The target is an AraC family transcriptional regulator from Cytophagales, possibly just one domain of it.

Target sequence: MQSAPKNQPTRLYERYRQLIKAHLTDLVKGDAETMLDIEDFADQLCVHPTHLTNTVKAVTGTSACGVFQLEIGHVAKKLLTDRTRTVQEVAMQLDFEPSQFTKWFKRIYGITPKAFRQGQILKS

Starting nanobody, numbered sequentially along the chain: EVQLVESGGGVVQPGGSLRLSCVASRISFEFYALAWYRQTPGNQRDWLATIEGEAEKFYADSVKGRFTVSRDNAKNTVYLQMNSLRPEDTALYYCRDVFNDYWGQGTLVTVSS

Computed backbone of the complex, before any changes:
């Protein structure tokens, strides 16, 4: 069985997602110190930021920033399950000011990072 | 663009159940977070529940154990199952696409005898 070639919008989106994951891995390992922005990703993909944004919205229904925030959220939740790190340490690892991390996390998930961690303890 | 349409509101007796629906026009369901809120007159919207990613779910303490959020990817629909309803659950209920900051128009739930 031969797989069909992916169309160009799908390939651009997949490359974008891979760059996000690679960048977030670098942040967690300490190999990067600052969070990239959409313009940085567009430069790495050799496309205009508007084209990247339009492509991601067409493929996923979510903005390029929204996809990025979702992936940051997945990494943040994983880091919060590591009880050897404080919430402040998780925030700083991801290049957030700690108070901004709490506000951002709560906006997405409805609960604070501390409450999320506590919920992991109680989910037995 | 994302459009959210809530439905399923109505009048129900205390102790009763109701299921709300939020239809979202999206290409890929796994790439968004959808949250339920409610609002009484003169108050801010209160967060109730969020469903995100591969069906990870979060609940406010006020509804934990009574409300369940779920989704049906084939129908692009997120549900809020509300059980053991109380008069204080009377409110206008909204769904929200968290990342795109879109809100539906709301559906009214009235819990009264």
């Amino acid at each position: 069985m031969q797989s069909a070639p992916k169309n160009q919008p799908t390939r651009l989106y997949e490359r974008y997602r891979q760059l996000i994951k690679a960048h977030l891995t670098d942040l967690v390992k300490g190999d990067a110190e600052t969070m990239l922005d959409i313009e940085d990703f567009a430069d790495q993909l050799c496309v205009h930021p508007t084209h990247l944004t339009n492509t991601v919205k067409a493929v996923t229904g979510t903005s390029a920033c929204g996809v990025f925030q979702l992936e940051i959220g997945h990494v943040a939740k994983k880091l919060l399950t590591d009880r050897t790190r404080t919430v402040q340490e998780v925030a700083m690892q991801l290049d957030f000011e700690p108070s901004q991390f709490t506000k951002w996390f709560k906006r997405i998930y409805g609960i604070t990072p501390k409450a999320f961690r506590q919920g992991q303890i109680l989910k037995s | 663009e994302v459009q959210l349409v809530e439905s399923g509101g109505g009048v129900v007796q205390p102790g009763g159940s109701l299921r709300l629906s939020c239809v979202a026009s999206r290409i890929s369901f796994e790439f968004y977070a959808l949250a339920w809120y409610r609002q009484t007159p003169g108050n801010q919207r209160d967060w109730l529940a969020t469903i995100e990613g591969e069906a990870e779910k979060f609940y406010a303490d006020s509804v934990k154990g009574r409300f369940t959020v779920s989704r049906d990817n084939a129908k692009n629909t997120v549900y809020l199952q509300m059980n053991s309803l109380r008069p204080e659950d009377t409110a206008l209920y909204y769904c929200r696409d968290v990342f795109n900051d879109y809100w539906g128009q709301g559906t009214l739930v009235t819990v009264s005898s």

All structures and effects on binding described here are computed, and none has been measured.

What happens with R96S, which shortens a CDR3 arginine that only grazes the target's R107? Computed binding goes down, and the starting design remains the running best. The variant has no reliably predicted pose. So light a contact hardly explains the loss, though the arginine may help support its own loop.

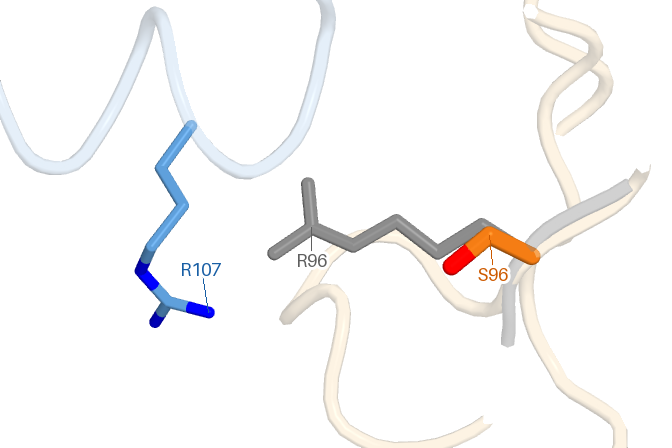
R96S, laid onto the earlier pose, is shown near target R107, with the old side chain gray, the new one orange and target residues blue. The close-ups each come from a single predicted structure, whose polar contacts are dashed; only those that persist from model to model count as bonds in the text.

How does Y32P/F58Y fare, given that Y32 in CDR1 brushes the target's T62 and L70, while F58 in CDR2 rests against its Y109 and F116? Computed binding goes up, and both mutations are carried forward. P32 makes no steady contact, but Y58 keeps the old partners and adds target I111. Elsewhere, binder N100 gains a hydrogen bond to target K57, and binder F31 leaves target Y13, R17 and T60. A stiffer loop or broader aromatic packing could be responsible, and neither mutation can take the credit alone.

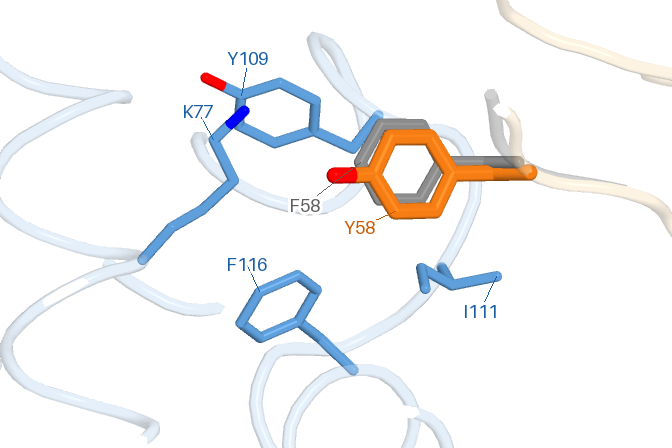
F58Y is shown with target K77, Y109, I111 and F116.

Now take F29L/F99G. F29 in CDR1 just reaches target T60, and F99 in CDR3 lies against target G66, Q69, L70 and I108. What follows? Computed binding goes down sharply, and no convincing pose emerges. Glycine strips away a large hydrophobic surface and loosens the backbone, making F99G the likelier culprit, although this round cannot separate the two.

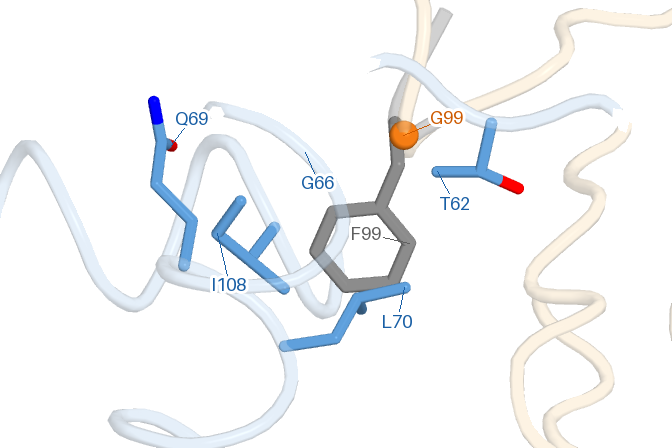
F99G is shown with target T62, G66, Q69, L70 and I108.

In the running best, binder R96 hydrogen-bonds to the backbone of target R107 while sitting near its like charge. What does R96G do? It sends computed binding far down and leaves the pose uncertain. With serine and glycine both faring poorly, the arginine's reach or structural support seems to outweigh any repulsion.

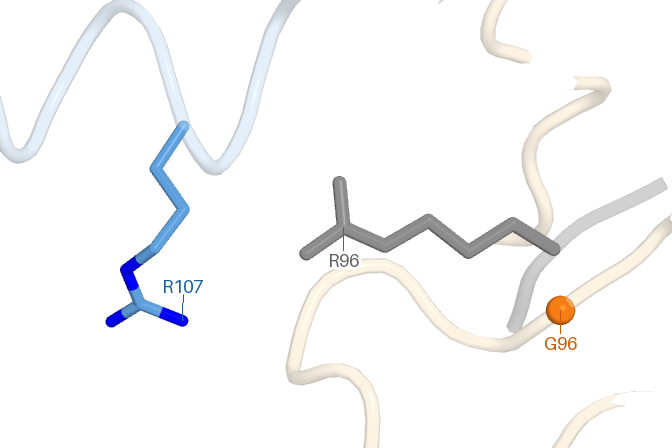
R96G is shown with target R107.

What about A33L, at a CDR1 alanine with no steady target contact? Computed binding goes up, and L33 joins the running best. The leucine reaches target I108 and Y109, probably filling hydrophobic space that alanine left empty. Binder T50 also gains a hydrogen bond to the backbone of target Y109, while binder W47 loses touch with that tyrosine and binder R96 is no longer close to the charge of target R107.

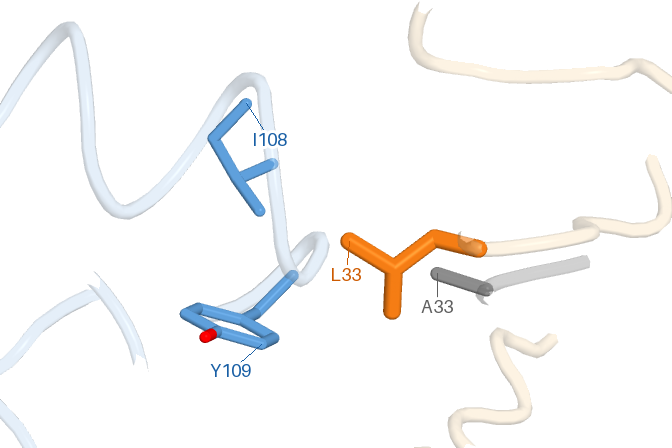
A33L is shown with target I108 and Y109.

Suppose F99K replaces the ring lying on target G66, Q69, L70 and I108 with a lysine. What then? Computed binding goes down a long way, with no dependable pose. Lysine offers length, but a flexible, charged chain probably suits this largely nonpolar patch poorly. Like the earlier glycine variant, it lacks the ring, and here no second mutation clouds the comparison.

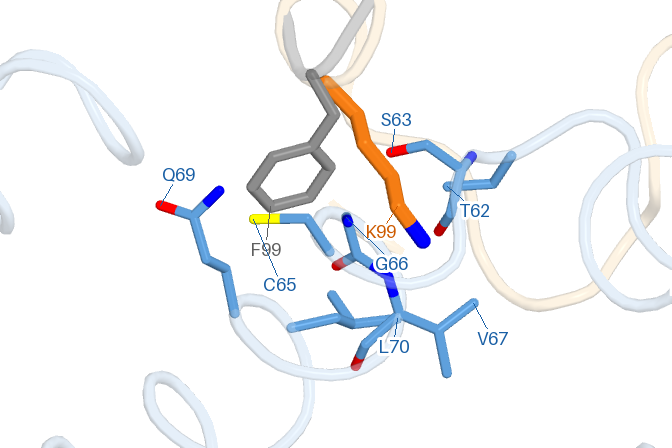
F99K, laid onto the earlier pose, is shown with target T62, S63, C65, G66, V67, Q69 and L70.

Where does L33V/Y58I lead, when L33 touches target I108 and Y109 and Y58 covers target Y109, I111 and F116? Computed binding goes down steeply. V33 only skims target L70 and I108, whereas I58 retains the tyrosine's packing partners. Binder T50 loses its backbone hydrogen bond, binder E52 gains a hydrogen bond to target Y109, and binder R96 again nears target R107. Shorter reach at 33, the missing ring at 58, or both may be to blame.

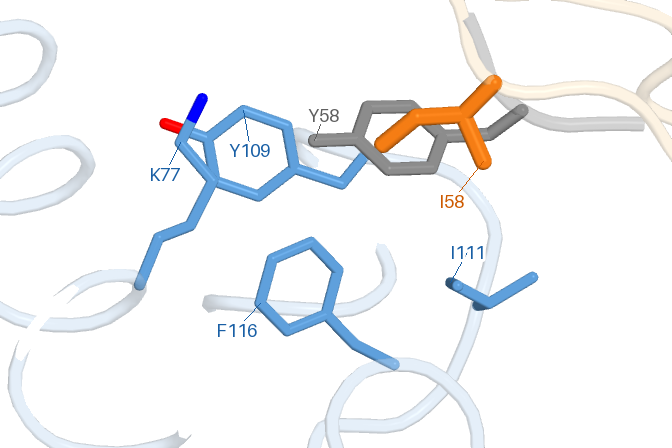
Y58I is shown with target K77, Y109, I111 and F116.

Binder F31 by now has no steady contact with the target, so what comes of F31I? Computed binding goes up, and this becomes the running best. I31 has no steady contact either, but binder F29 now meets target G61 and binder P32 meets target L70. The benefit looks indirect, perhaps because the smaller, branched side chain lets CDR1 settle closer.

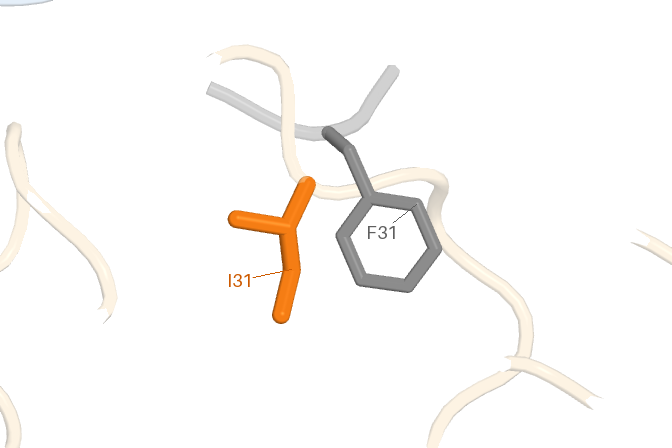
F31I is shown with no target residue close enough to be drawn.

T50 in CDR2 packs against target Y109 and hydrogen-bonds to its backbone. How does T50I compare? Computed binding goes down heavily. Isoleucine still touches the tyrosine, but the hydrogen bond is gone, and binder V98 loses target I108. The two side chains branch alike, so the hydroxyl probably matters, though the added bulk may also hurt.

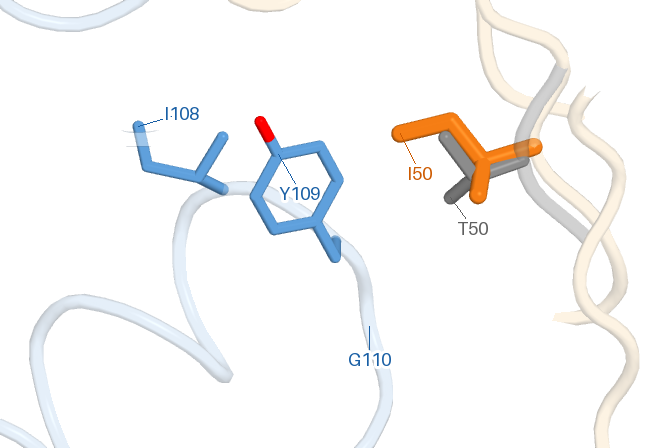
T50I is shown with target I108, Y109 and G110.

And F29V, where the phenylalanine leans on target T60 and G61? Computed binding stays about level, so the running best keeps F29. Valine holds on to T60, while binder I27 picks up G61. This edge of the interface appears tolerant, with a neighbor covering for the smaller residue.

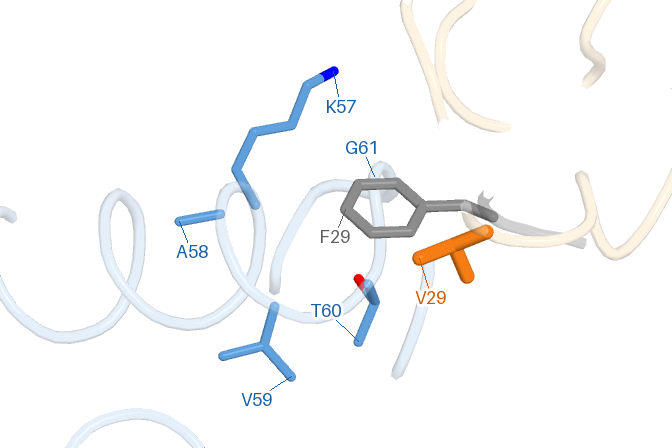
F29V is shown with target K57, A58, V59, T60 and G61.

What is the effect of E52T, at a CDR2 glutamate that hydrogen-bonds to target H74 and forms a salt bridge with target K77? Computed binding goes down. Threonine merely rests against target Y109, and binder V98 slips off target I108. It is presumably too short to reach the glutamate's partners, and it has no charge to offer the lysine.

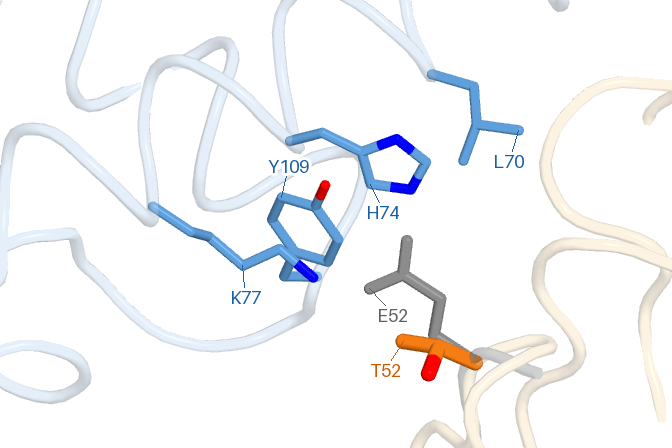
E52T is shown with target L70, H74, K77 and Y109.

Y58 now hydrogen-bonds to target K77 as well as covering Y109, I111 and F116. What does Y58V bring? A large drop in computed binding. Valine keeps I111 and F116 but loses Y109 and K77, and new contacts from binder W47 to target Y109 and binder E52 to target L70 do not compensate. Together with the isoleucine variant, this suggests that hydrophobicity alone cannot replace tyrosine's ring and hydroxyl.

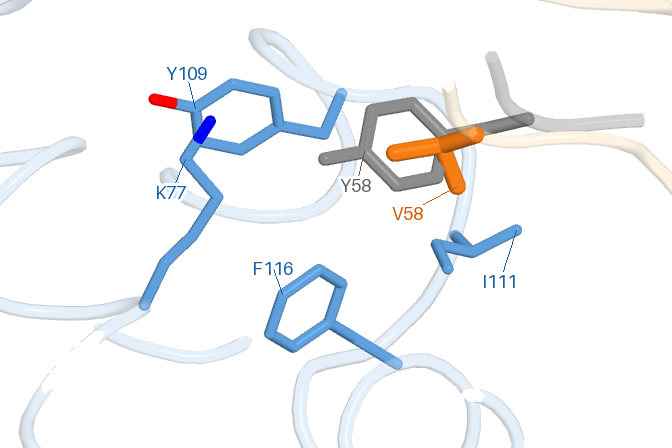
Y58V is shown with target K77, Y109, I111 and F116.

What if E52Y puts an aromatic ring in place of the glutamate paired with target H74 and K77? Computed binding goes far down, and the nanobody adopts a different pose. There Y52 packs against target G66, L70 and I108 and hydrogen-bonds to Q69 and the G66 backbone. Both small and large neutral replacements give up the salt bridge, which points to the negative charge as important.

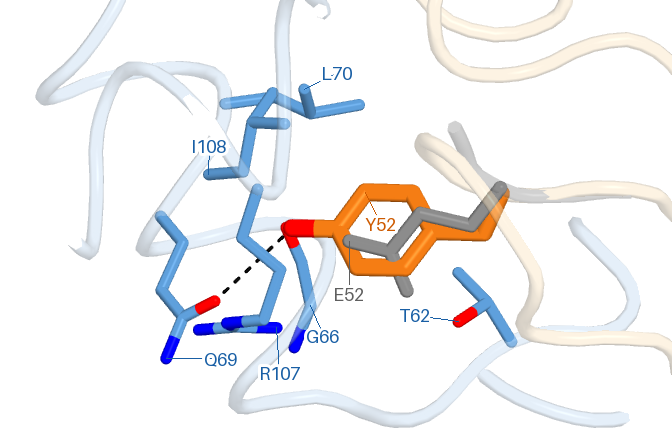
E52Y is shown with target T62, G66, Q69, L70, R107 and I108, with the old binder laid onto the new pose.

Consider Y58F/N100W. Y58 engages target K77, Y109, I111 and F116, while N100 in CDR3 hydrogen-bonds to the backbone of target G61. How does this round turn out? Computed binding goes down greatly, and the pose changes. W100 takes over the Y109, I111 and F116 patch and hydrogen-bonds to the Y109 backbone, while F58 moves to target K57, G61, T62 and S63. Tryptophan may compete for the hydrophobic patch, but its effect cannot be separated from the lost hydroxyl.

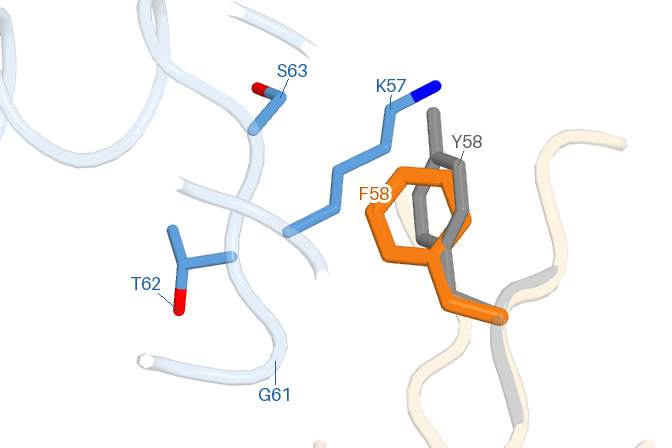
Y58F is shown with target K57, G61, T62 and S63, with the old binder laid onto the new pose.

What does N100Y do by itself, replacing the asparagine that bonds to the backbone of target G61? Again computed binding goes down sharply. Tyrosine packs against target K57 and hydrogen-bonds to the S63 backbone instead. With both aromatic variants faring badly, a compact polar residue seems the better match for this target loop.

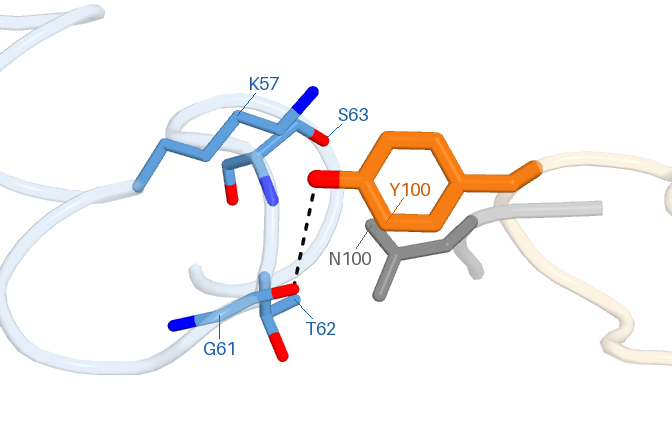
N100Y is shown with target K57, G61, T62 and S63.

How about V98Y, enlarging a CDR3 valine that sits against target I108? Computed binding goes down, so V98 stays. Tyrosine keeps I108 and adds target R107, so the contacts alone do not explain the loss. Its bulk may disturb the loop.

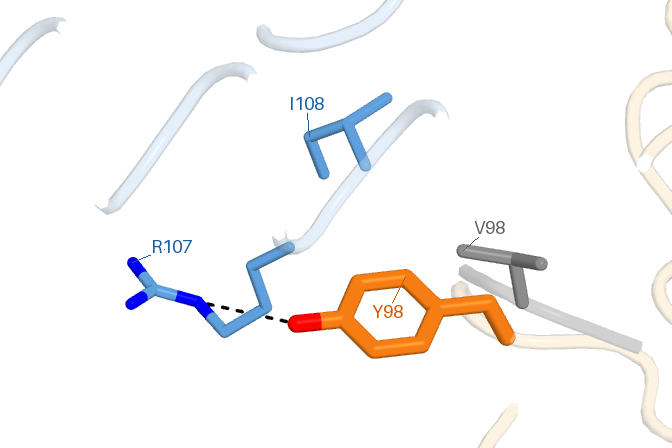
V98Y is shown with target R107 and I108.

The best design overall is F31I/Y32P/A33L/F58Y, with a confidently predicted interface and computed binding far above that of the start.

Its sequence is: EVQLVESGGGVVQPGGSLRLSCVASRISFEIPLLAWYRQTPGNQRDWLATIEGEAEKYYADSVKGRFTVSRDNAKNTVYLQMNSLRPEDTALYYCRDVFNDYWGQGTLVTVSS

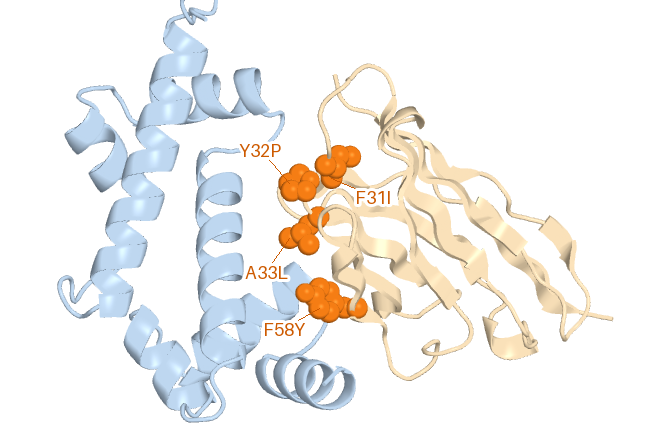
The final complex has the target in pale blue, the binder in pale orange and the side chains that differ from the start as orange spheres.

So what does this target want from a binder? The predictions favor hydrophobic cover with precisely placed polar groups. On the binder, that means phenylalanine at 99 against target G66, Q69, L70 and I108, a compact valine at 98 on I108, and leucine at 33 reaching Y109. Tyrosine at 58 covers target Y109, I111 and F116, while framework W47 lies on G110 and I111. The favored polar anchors are binder E52 for target H74 and K77, the Y58 hydroxyl for K77, and binder T50 and N100 for the backbones of target Y109 and G61.

The predictions also favor keeping binder R96 and a CDR1 with I31 and P32, though the proline is never tested alone, and position 29 tolerates valine. They argue against removing the ring at 58 or 99, neutralizing 52, losing the hydroxyl at 50, shortening 96, or placing bulky aromatics at 98 or 100.